Scientist: The target is a bacterial glutaredoxin-like protein of the YruB family: MEKVVVYSSDTCPYCVAAKDFLKENKVDFVEKNVTTDTEARNELIEKGYRGVPVIVVGDEEIVGFDKPRLESLLNL

The starting antibody Fv, numbered sequentially along each chain, is: VH: QITLKESGPTLVKPTQTLTLTCTVSGFSLTSYGVNWIRQPPGKALEWLGVIWTLGLTSYNAAFMSRLTITKDNSKNQVVLTMNNMDPVDTATYYCARSFWISDISPFDYWGQGTLVTVSS VL: DIQMTQSPSSLSASVGDRVTITCKASQDIYIHLAWYQQKPGKAPKLLIYDADTRETGVPDRFSGSGYGTDFTFTISSLQPEDIATYFCQQYKSMPATFGQGTKLEIK

Here is the predicted structure of the unmutated complex.
Amino acid sequence: MEKVVVYSSDTCPYCVAAKDFLKENKVDFVEKNVTTDTEARNELIEKGYRGVPVIVVGDEEIVGFDKPRLESLLNL
Amino acid sequence: QITLKESGPTLVKPTQTLTLTCTVSGFSLTSYGVNWIRQPPGKALEWLGVIWTLGLTSYNAAFMSRLTITKDNSKNQVVLTMNNMDPVDTATYYCARSFWISDISPFDYWGQGTLVTVSS
Amino acid sequence: DIQMTQSPSSLSASVGDRVTITCKASQDIYIHLAWYQQKPGKAPKLLIYDADTRETGVPDRFSGSGYGTDFTFTISSLQPEDIATYFCQQYKSMPATFGQGTKLEIK
Repeated sequence: MEKVVVYSSDTCPYCVAAKDFLKENKVDFVEKNVTTDTEARNELIEKGYRGVPVIVVGDEEIVGFDKPRLESLLNL
Repeated sequence: QITLKESGPTLVKPTQTLTLTCTVSGFSLTSYGVNWIRQPPGKALEWLGVIWTLGLTSYNAAFMSRLTITKDNSKNQVVLTMNNMDPVDTATYYCARSFWISDISPFDYWGQGTLVTVSS
Repeated sequence: DIQMTQSPSSLSASVGDRVTITCKASQDIYIHLAWYQQKPGKAPKLLIYDADTRETGVPDRFSGSGYGTDFTFTISSLQPEDIATYFCQQYKSMPATFGQGTKLEIK
């Protein structure tokens, strides 16, 4: 899986944990911050999600910081 | 159908510890955070804290020295423990489900509330 | 903490009137504001979230607007069942904080 996108917010503790995990494993990602970016917030709502983090790895969307699944998709 | 219900004592003496249980139905505690909010008579609502889906907690700094929120996912129960109660802590206590999963949010489902009176 | 100042504190209006209530935040909260209805002896009911979005099942006579620090809640045509206290809540920063409420009565 090549491209990683993290939907996050300023007040979400699991978002901090997810980003720290990706940084520790040297995985590049694009952050979409739903606190300040209304378009990113609307993207999540349109997809039917009411929460962060949502982590996109290629075509897979992970709701929440599901560390085992993220490790599997990233071959870690 | 989604429900939350608070249970516990309605009268507590000063200095005692309050323990309230929120029993939920129609959703999983692994999917939604549950909050405790209180309303003193004639005053604004006060957010006390939240227990998040994976068990991490966040507390209002004004209460965090005497506040503990725990849960048992298999029993659908969230427990509020508040130490050293004082007459100013008299309030209706609510549990409520976070609208946003794992983030600060509004609250889409509330329990009916339980009035806790703190007096001698 | 972000303080929420709500006005008016009480309001008396006739059936069919347009009712407007405001909340002002002490800091920029972007769109992260909700409006609740609380009837006597009942838990609050979420009406509006993200400043202007109605929760499912909420009649369209209820609306919200605003961005940043100044927010407005409107009932376009007051109905008898709308007697309640209305209050706002910010969820931009912890702790979540609430307006003191506006008590709405039918005259």

Colleague: All structures and binding changes here come from computed predictions, not measurements.

Scientist: With H: and L: marking the heavy and light chains, and target residues unprefixed, the first step is H:T53L with H:D103W. Is binding up, down or flat?

Colleague: Down, in the prediction. In CDR-H3, H:D103 hydrogen-bonds to S9 and T11 and rests against T11, C12 and V52, while H:T53 in CDR-H2 only grazes Y14. Tryptophan is probably a poor substitute for a small carboxylate among those hydroxyls, but the variant has no reliable modelled placement, and either mutation could be responsible.

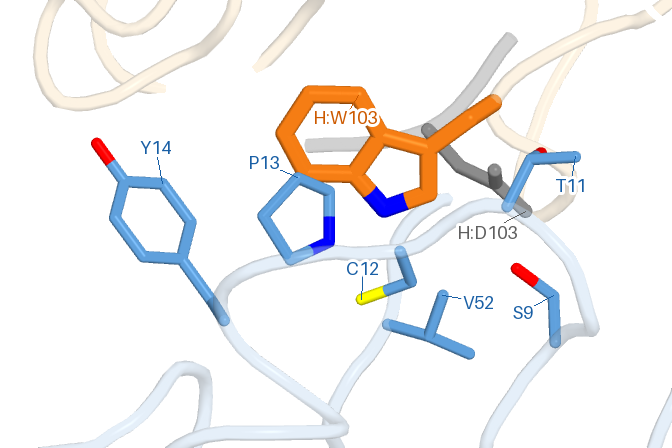
H:D103W near target S9, T11, C12 and V52, with the old side chain gray, the new one orange and target residues blue. The close-ups each come from a single predicted structure, whose polar contacts are dashed; the text counts only contacts that most of the models share.

Scientist: Does H:L54M with L:Y30S bind more tightly or more loosely than the parent sequence?

Colleague: More loosely, by prediction. H:L54 lies against Y14 and hydrogen-bonds to it through the backbone, and L:Y30 in CDR-L1 leans on T36. Serine would offer T36 much less surface, although the new complex is too uncertain to show what is lost.

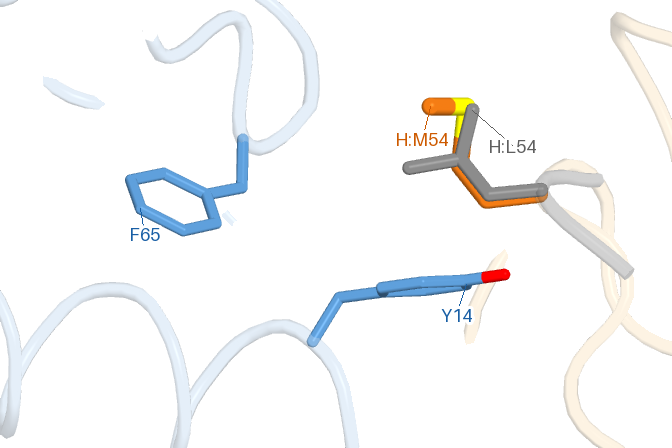
H:L54M with target Y14 and F65.

Scientist: What's the likely effect of H:W52Y, H:D103E and L:H32F together?

Colleague: A loss in binding is predicted. H:W52 covers P13 and Y14, while L:H32 touches T35 and R41 and hydrogen-bonds to the T35 backbone. Phenylalanine cannot make that bond, and glutamate may overreach S9 and T11. Both ideas are inferences, since no dependable arrangement emerges for the variant.

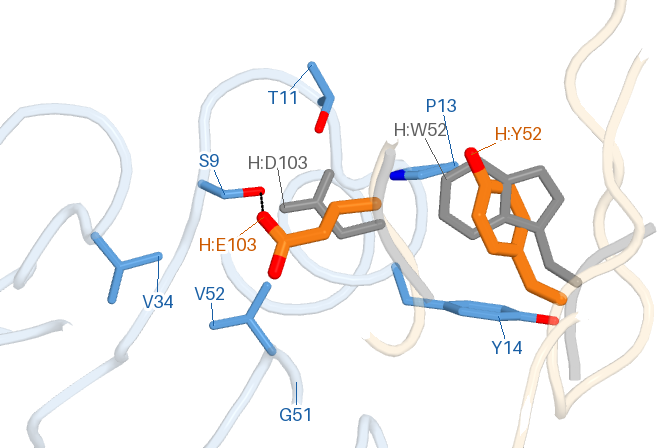
H:D103E and H:W52Y with target S9, T11, P13 and Y14.

Scientist: Should H:S102N go into affinity maturation?

Colleague: Yes, it is predicted to boost binding, and it joins the parent sequence. Serine and asparagine both sit against Y14 from this CDR-H3 position. The larger amide may fit the ring's surroundings better while staying polar, but the contacts don't explain the gain.

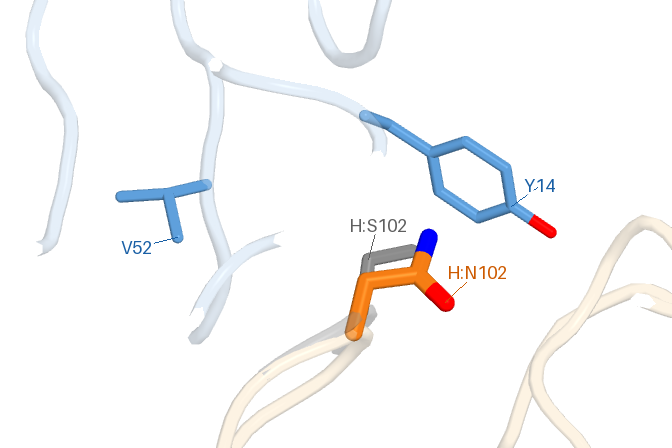
H:S102N with target Y14 and V52.

Scientist: Do H:F99R, H:I101P and L:H32N make this a weaker binder?

Colleague: Yes, far weaker in the prediction, with no trustworthy bound structure. In the parent sequence, H:F99 packs against R50, and both it and H:I101 make backbone hydrogen bonds to that residue. Arginine could repel R50, proline removes a backbone NH, and asparagine may fall short of T35. Any of these could contribute.

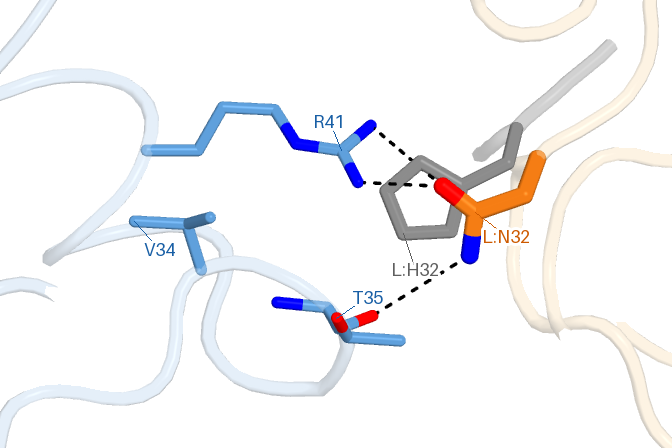
L:H32N with target V34, T35 and R41.

Scientist: After H:I104G and L:I31E, is binding up, down or flat?

Colleague: Predicted binding is up, so both carry forward. L:I31 only brushes T38 and R41, whereas glutamate settles against the helical T38 and hydrogen-bonds to it, a natural pairing of carboxylate and hydroxyl. H:G104 trades isoleucine's packing on T11 for a backbone hydrogen bond. L:H32 also gains a bond to R41, and L:M94 reaches T11. Neither mutation can take sole credit.

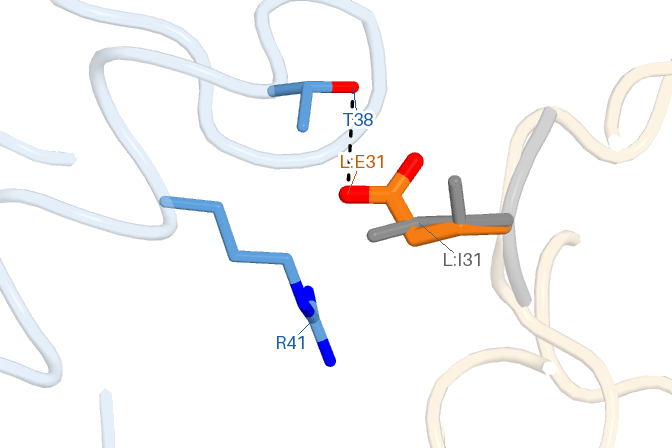
L:I31E with target T38 and R41.

Scientist: Is the variant with H:F99G, H:D108E and L:H32L tighter or looser than this parent sequence?

Colleague: Much looser, as modelled. Glycine gives up the packing and backbone bond that H:F99 makes with R50. H:E108 keeps the charge of H:D108 yet loses its salt bridge to R50, which suggests that geometry matters too. L:L32 still touches T35, but loses R41 and the histidine's hydrogen bonds. New contacts elsewhere with L44 and V52 evidently don't compensate.

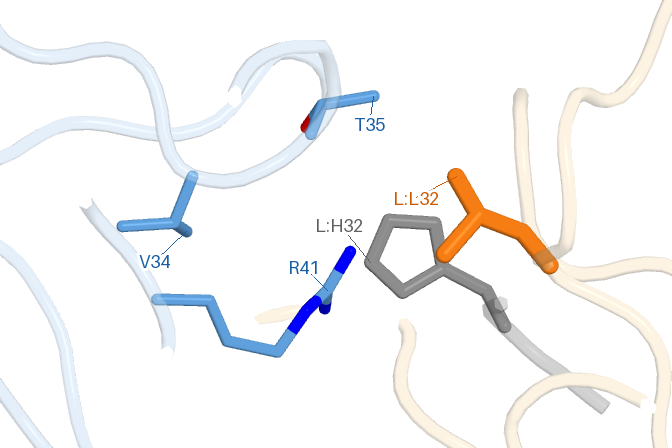
L:H32L with target V34, T35 and R41.

Scientist: What is H:D108K likely to do alone?

Colleague: It is predicted to reduce binding. The salt bridge to R50 disappears, lysine finds no stable partner on the target, and H:F99 loses its backbone bond to R50. The positive H:R97 is no longer close to R50 either, but that relief seems insufficient. This target arginine appears to favor an acid opposite it.

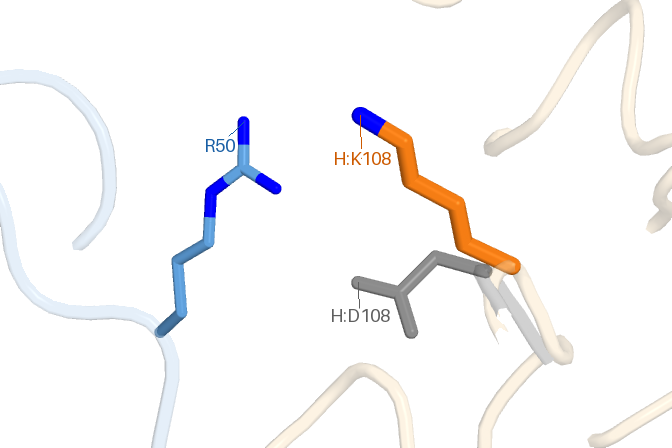
H:D108K with target R50.

Scientist: Do H:T53A and H:I101R belong in the maturation round?

Colleague: No, they are expected to undermine binding severely. H:I101 pairs backbone to backbone with R50 and V52, and arginine keeps only the R50 link while bringing positive charge near it. Alanine loses the faint touch on Y14. Hydrogen bonds from H:L56 to Y14, H:F99 to R50 and L:H32 to R41 also vanish, so the disturbance looks widespread.

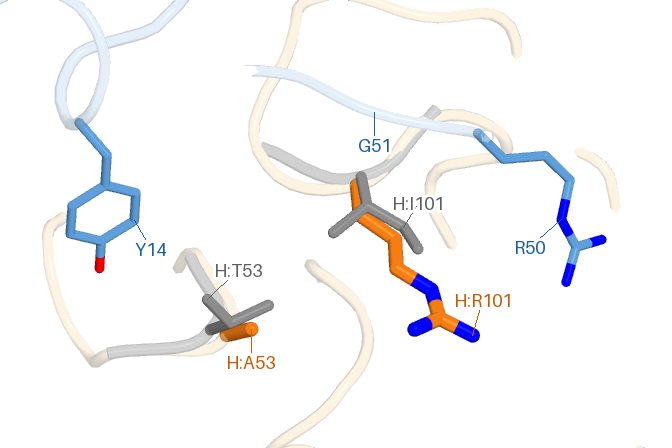
H:I101R and H:T53A with target Y14, R50 and G51.

Scientist: Does L:M94I weaken the binder?

Colleague: No, predicted binding is about the same, and the parent sequence keeps methionine. Either hydrophobic side chain meets T11 from CDR-L3. The hydrogen bond between L:H32 and R41 drops out, which suggests it is dispensable.

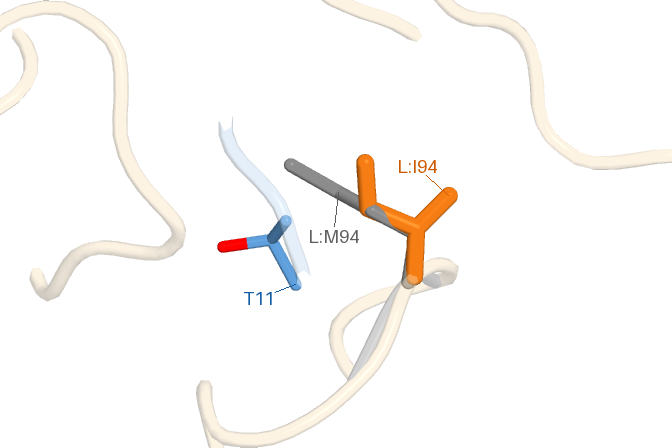
L:M94I with target T11.

Scientist: Up, down or flat for a step combining L:H32W, L:K92H and L:M94L?

Colleague: Sharply down, and the prediction cannot place the antibody with confidence. In the parent sequence, L:H32 and L:K92 both lie against T35. Tryptophan may crowd that spot, and histidine lacks lysine's flexible reach. Since L:M94 tolerates isoleucine, leucine is a less obvious suspect, though it is not tested alone.

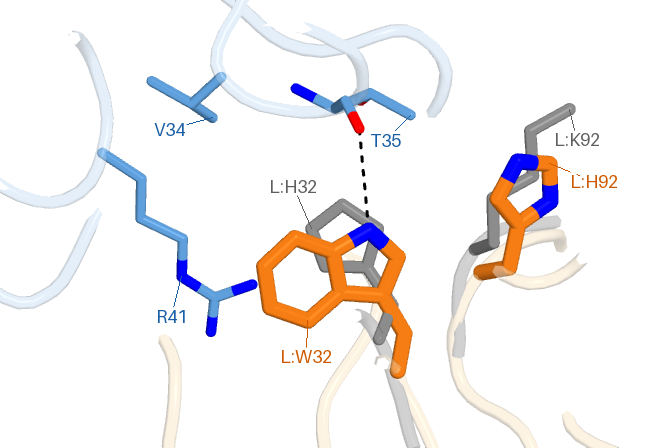
L:H32W and L:K92H with target V34, T35 and R41.

Scientist: Does H:N102I tighten or loosen binding relative to the parent sequence?

Colleague: It is predicted to loosen it greatly. Asparagine rests on Y14, but the isoleucine variant has no convincing docked structure. Serine and asparagine are both accommodated, so I infer that this site suits a small polar residue, and that a branched hydrophobe may crowd it or distort the loop.

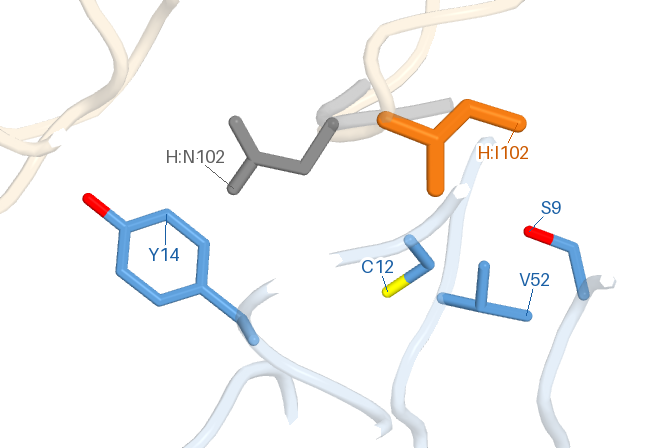
H:N102I with target S9, C12, Y14 and V52.

Scientist: What's the likely effect of H:W52Y, H:I101V and H:G104I?

Colleague: A gain in binding is predicted, and all three enter the parent sequence. Tyrosine keeps an aromatic ring on P13 and Y14, and valine keeps the backbone bonds to R50 and V52. The restored H:I104 packs against T11 in place of glycine's hydrogen bond. H:W100 gains contact with L44, and H:D103 with T11 and C12, while L:H32 loses its bond to R41 and L:M94 leaves T11. CDR-H3 may be seated better, but the individual contributions are unresolved.

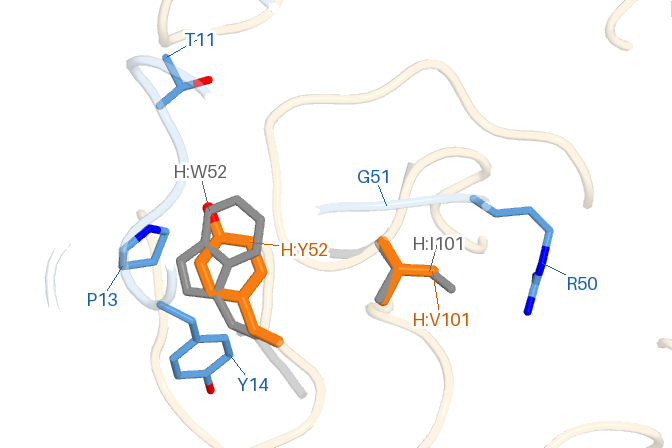
H:I101V and H:W52Y with target P13, Y14, R50 and G51.

Scientist: Should H:T53H be taken into maturation?

Colleague: No, it badly undermines computed binding. Threonine hardly reaches Y14 and histidine makes no lasting contact, yet the neighbors suffer. H:Y52 comes off Y14, and H:L54 and H:L56 lose their backbone bonds to it. Threonine probably helps shape CDR-H2, and a new bond from H:N102 to the V52 backbone does not cover the cost.

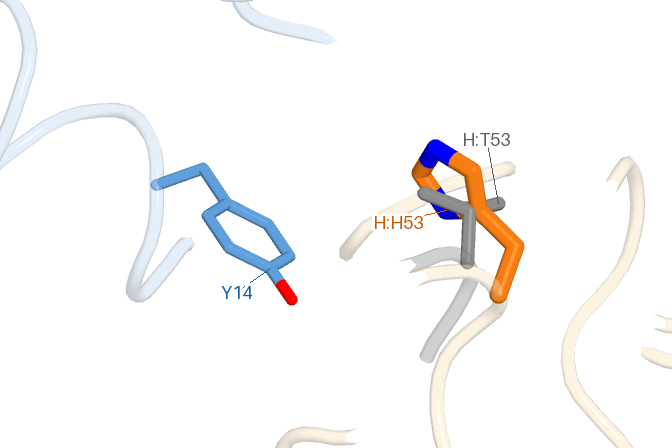
H:T53H with target Y14.

Scientist: Is the binder weaker with H:L54M and H:W100T?

Colleague: Yes, it is predicted to be weaker. Methionine preserves leucine's contacts with Y14, although H:L56 loses its bond there. H:W100 spreads across R41, L44 and I45 on a helix and R50 and G51 in the following loop, and threonine only skims that patch. Losing the broad ring is the plausible cause, but this step doesn't isolate it.

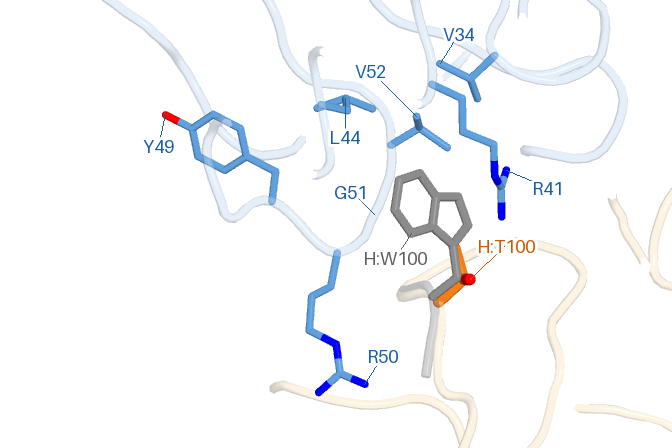
H:W100T with target R41, L44, R50 and G51.

Scientist: And is binding up, down or flat after H:Y52W, H:D103S and H:I104P?

Colleague: Far down, in the prediction. Tryptophan still covers P13 and Y14, and proline still meets T11. Serine, however, loses the aspartate's hydrogen bonds to S9 and T11 along with its close packing, and L:D50 stops packing against R41. Serine is probably too short to anchor the loop, though proline could also alter its shape.

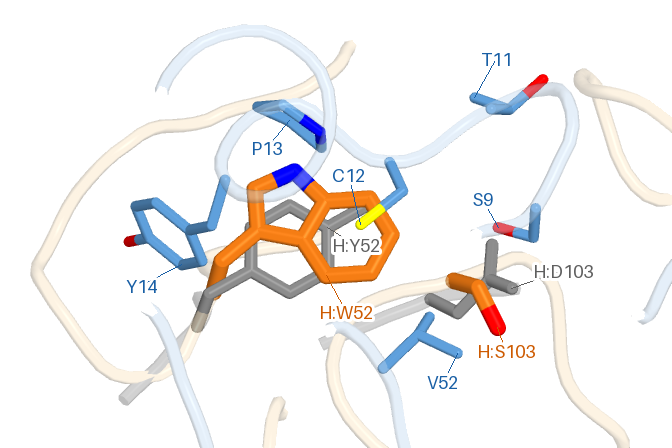
H:D103S and H:Y52W with target S9, T11, P13 and Y14.

Scientist: Which design ranks best overall?

Colleague: The one carrying H:W52Y, H:I101V, H:S102N and L:I31E: VH: QITLKESGPTLVKPTQTLTLTCTVSGFSLTSYGVNWIRQPPGKALEWLGVIYTLGLTSYNAAFMSRLTITKDNSKNQVVLTMNNMDPVDTATYYCARSFWVNDISPFDYWGQGTLVTVSS VL: DIQMTQSPSSLSASVGDRVTITCKASQDIYEHLAWYQQKPGKAPKLLIYDADTRETGVPDRFSGSGYGTDFTFTISSLQPEDIATYFCQQYKSMPATFGQGTKLEIK

Its predicted binding is far better than the starting design's, with moderate confidence in the modelled interface.

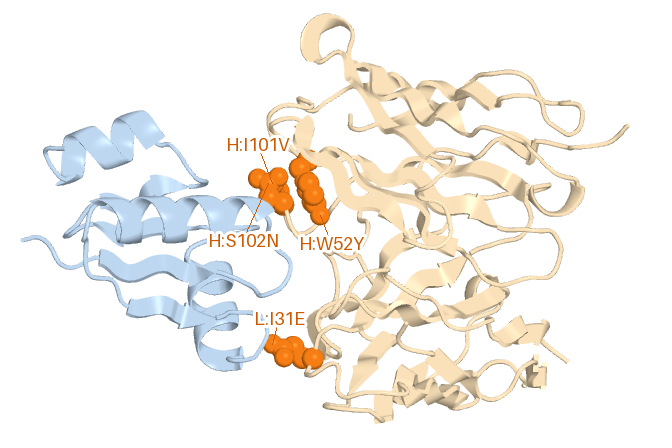
The final complex, with the target pale blue, the binder pale orange and side chains that differ from the start as orange spheres.

Scientist: So what does this target want from a binder?

Colleague: The predictions favor an interface centered on CDR-H3. That means a broad aromatic at H:100 for the patch around L44 and R50, a compact hydrophobe at H:101 with its backbone free to pair with R50 and V52, asparagine at H:102 beside Y14, and aspartate at H:103 for S9 and T11. In CDR-H2, they favor an aromatic at H:52 over P13 and Y14, and threonine at H:53 next to the backbone bonds to Y14.

On the light chain, the favored set is tyrosine at L:30 against T36, glutamate at L:31 for T38, histidine at L:32 for the T35 backbone and aspartate at L:50 for a salt bridge to R41. Many of these preferences rest on combined mutations or on contacts alone.

The clearest things to avoid come from single mutations: isoleucine at H:102, histidine at H:53 and lysine in place of H:D108. Combined steps also argue, less directly, against adding positive charge near R50, shrinking H:W100, or replacing H:D103 or L:H32.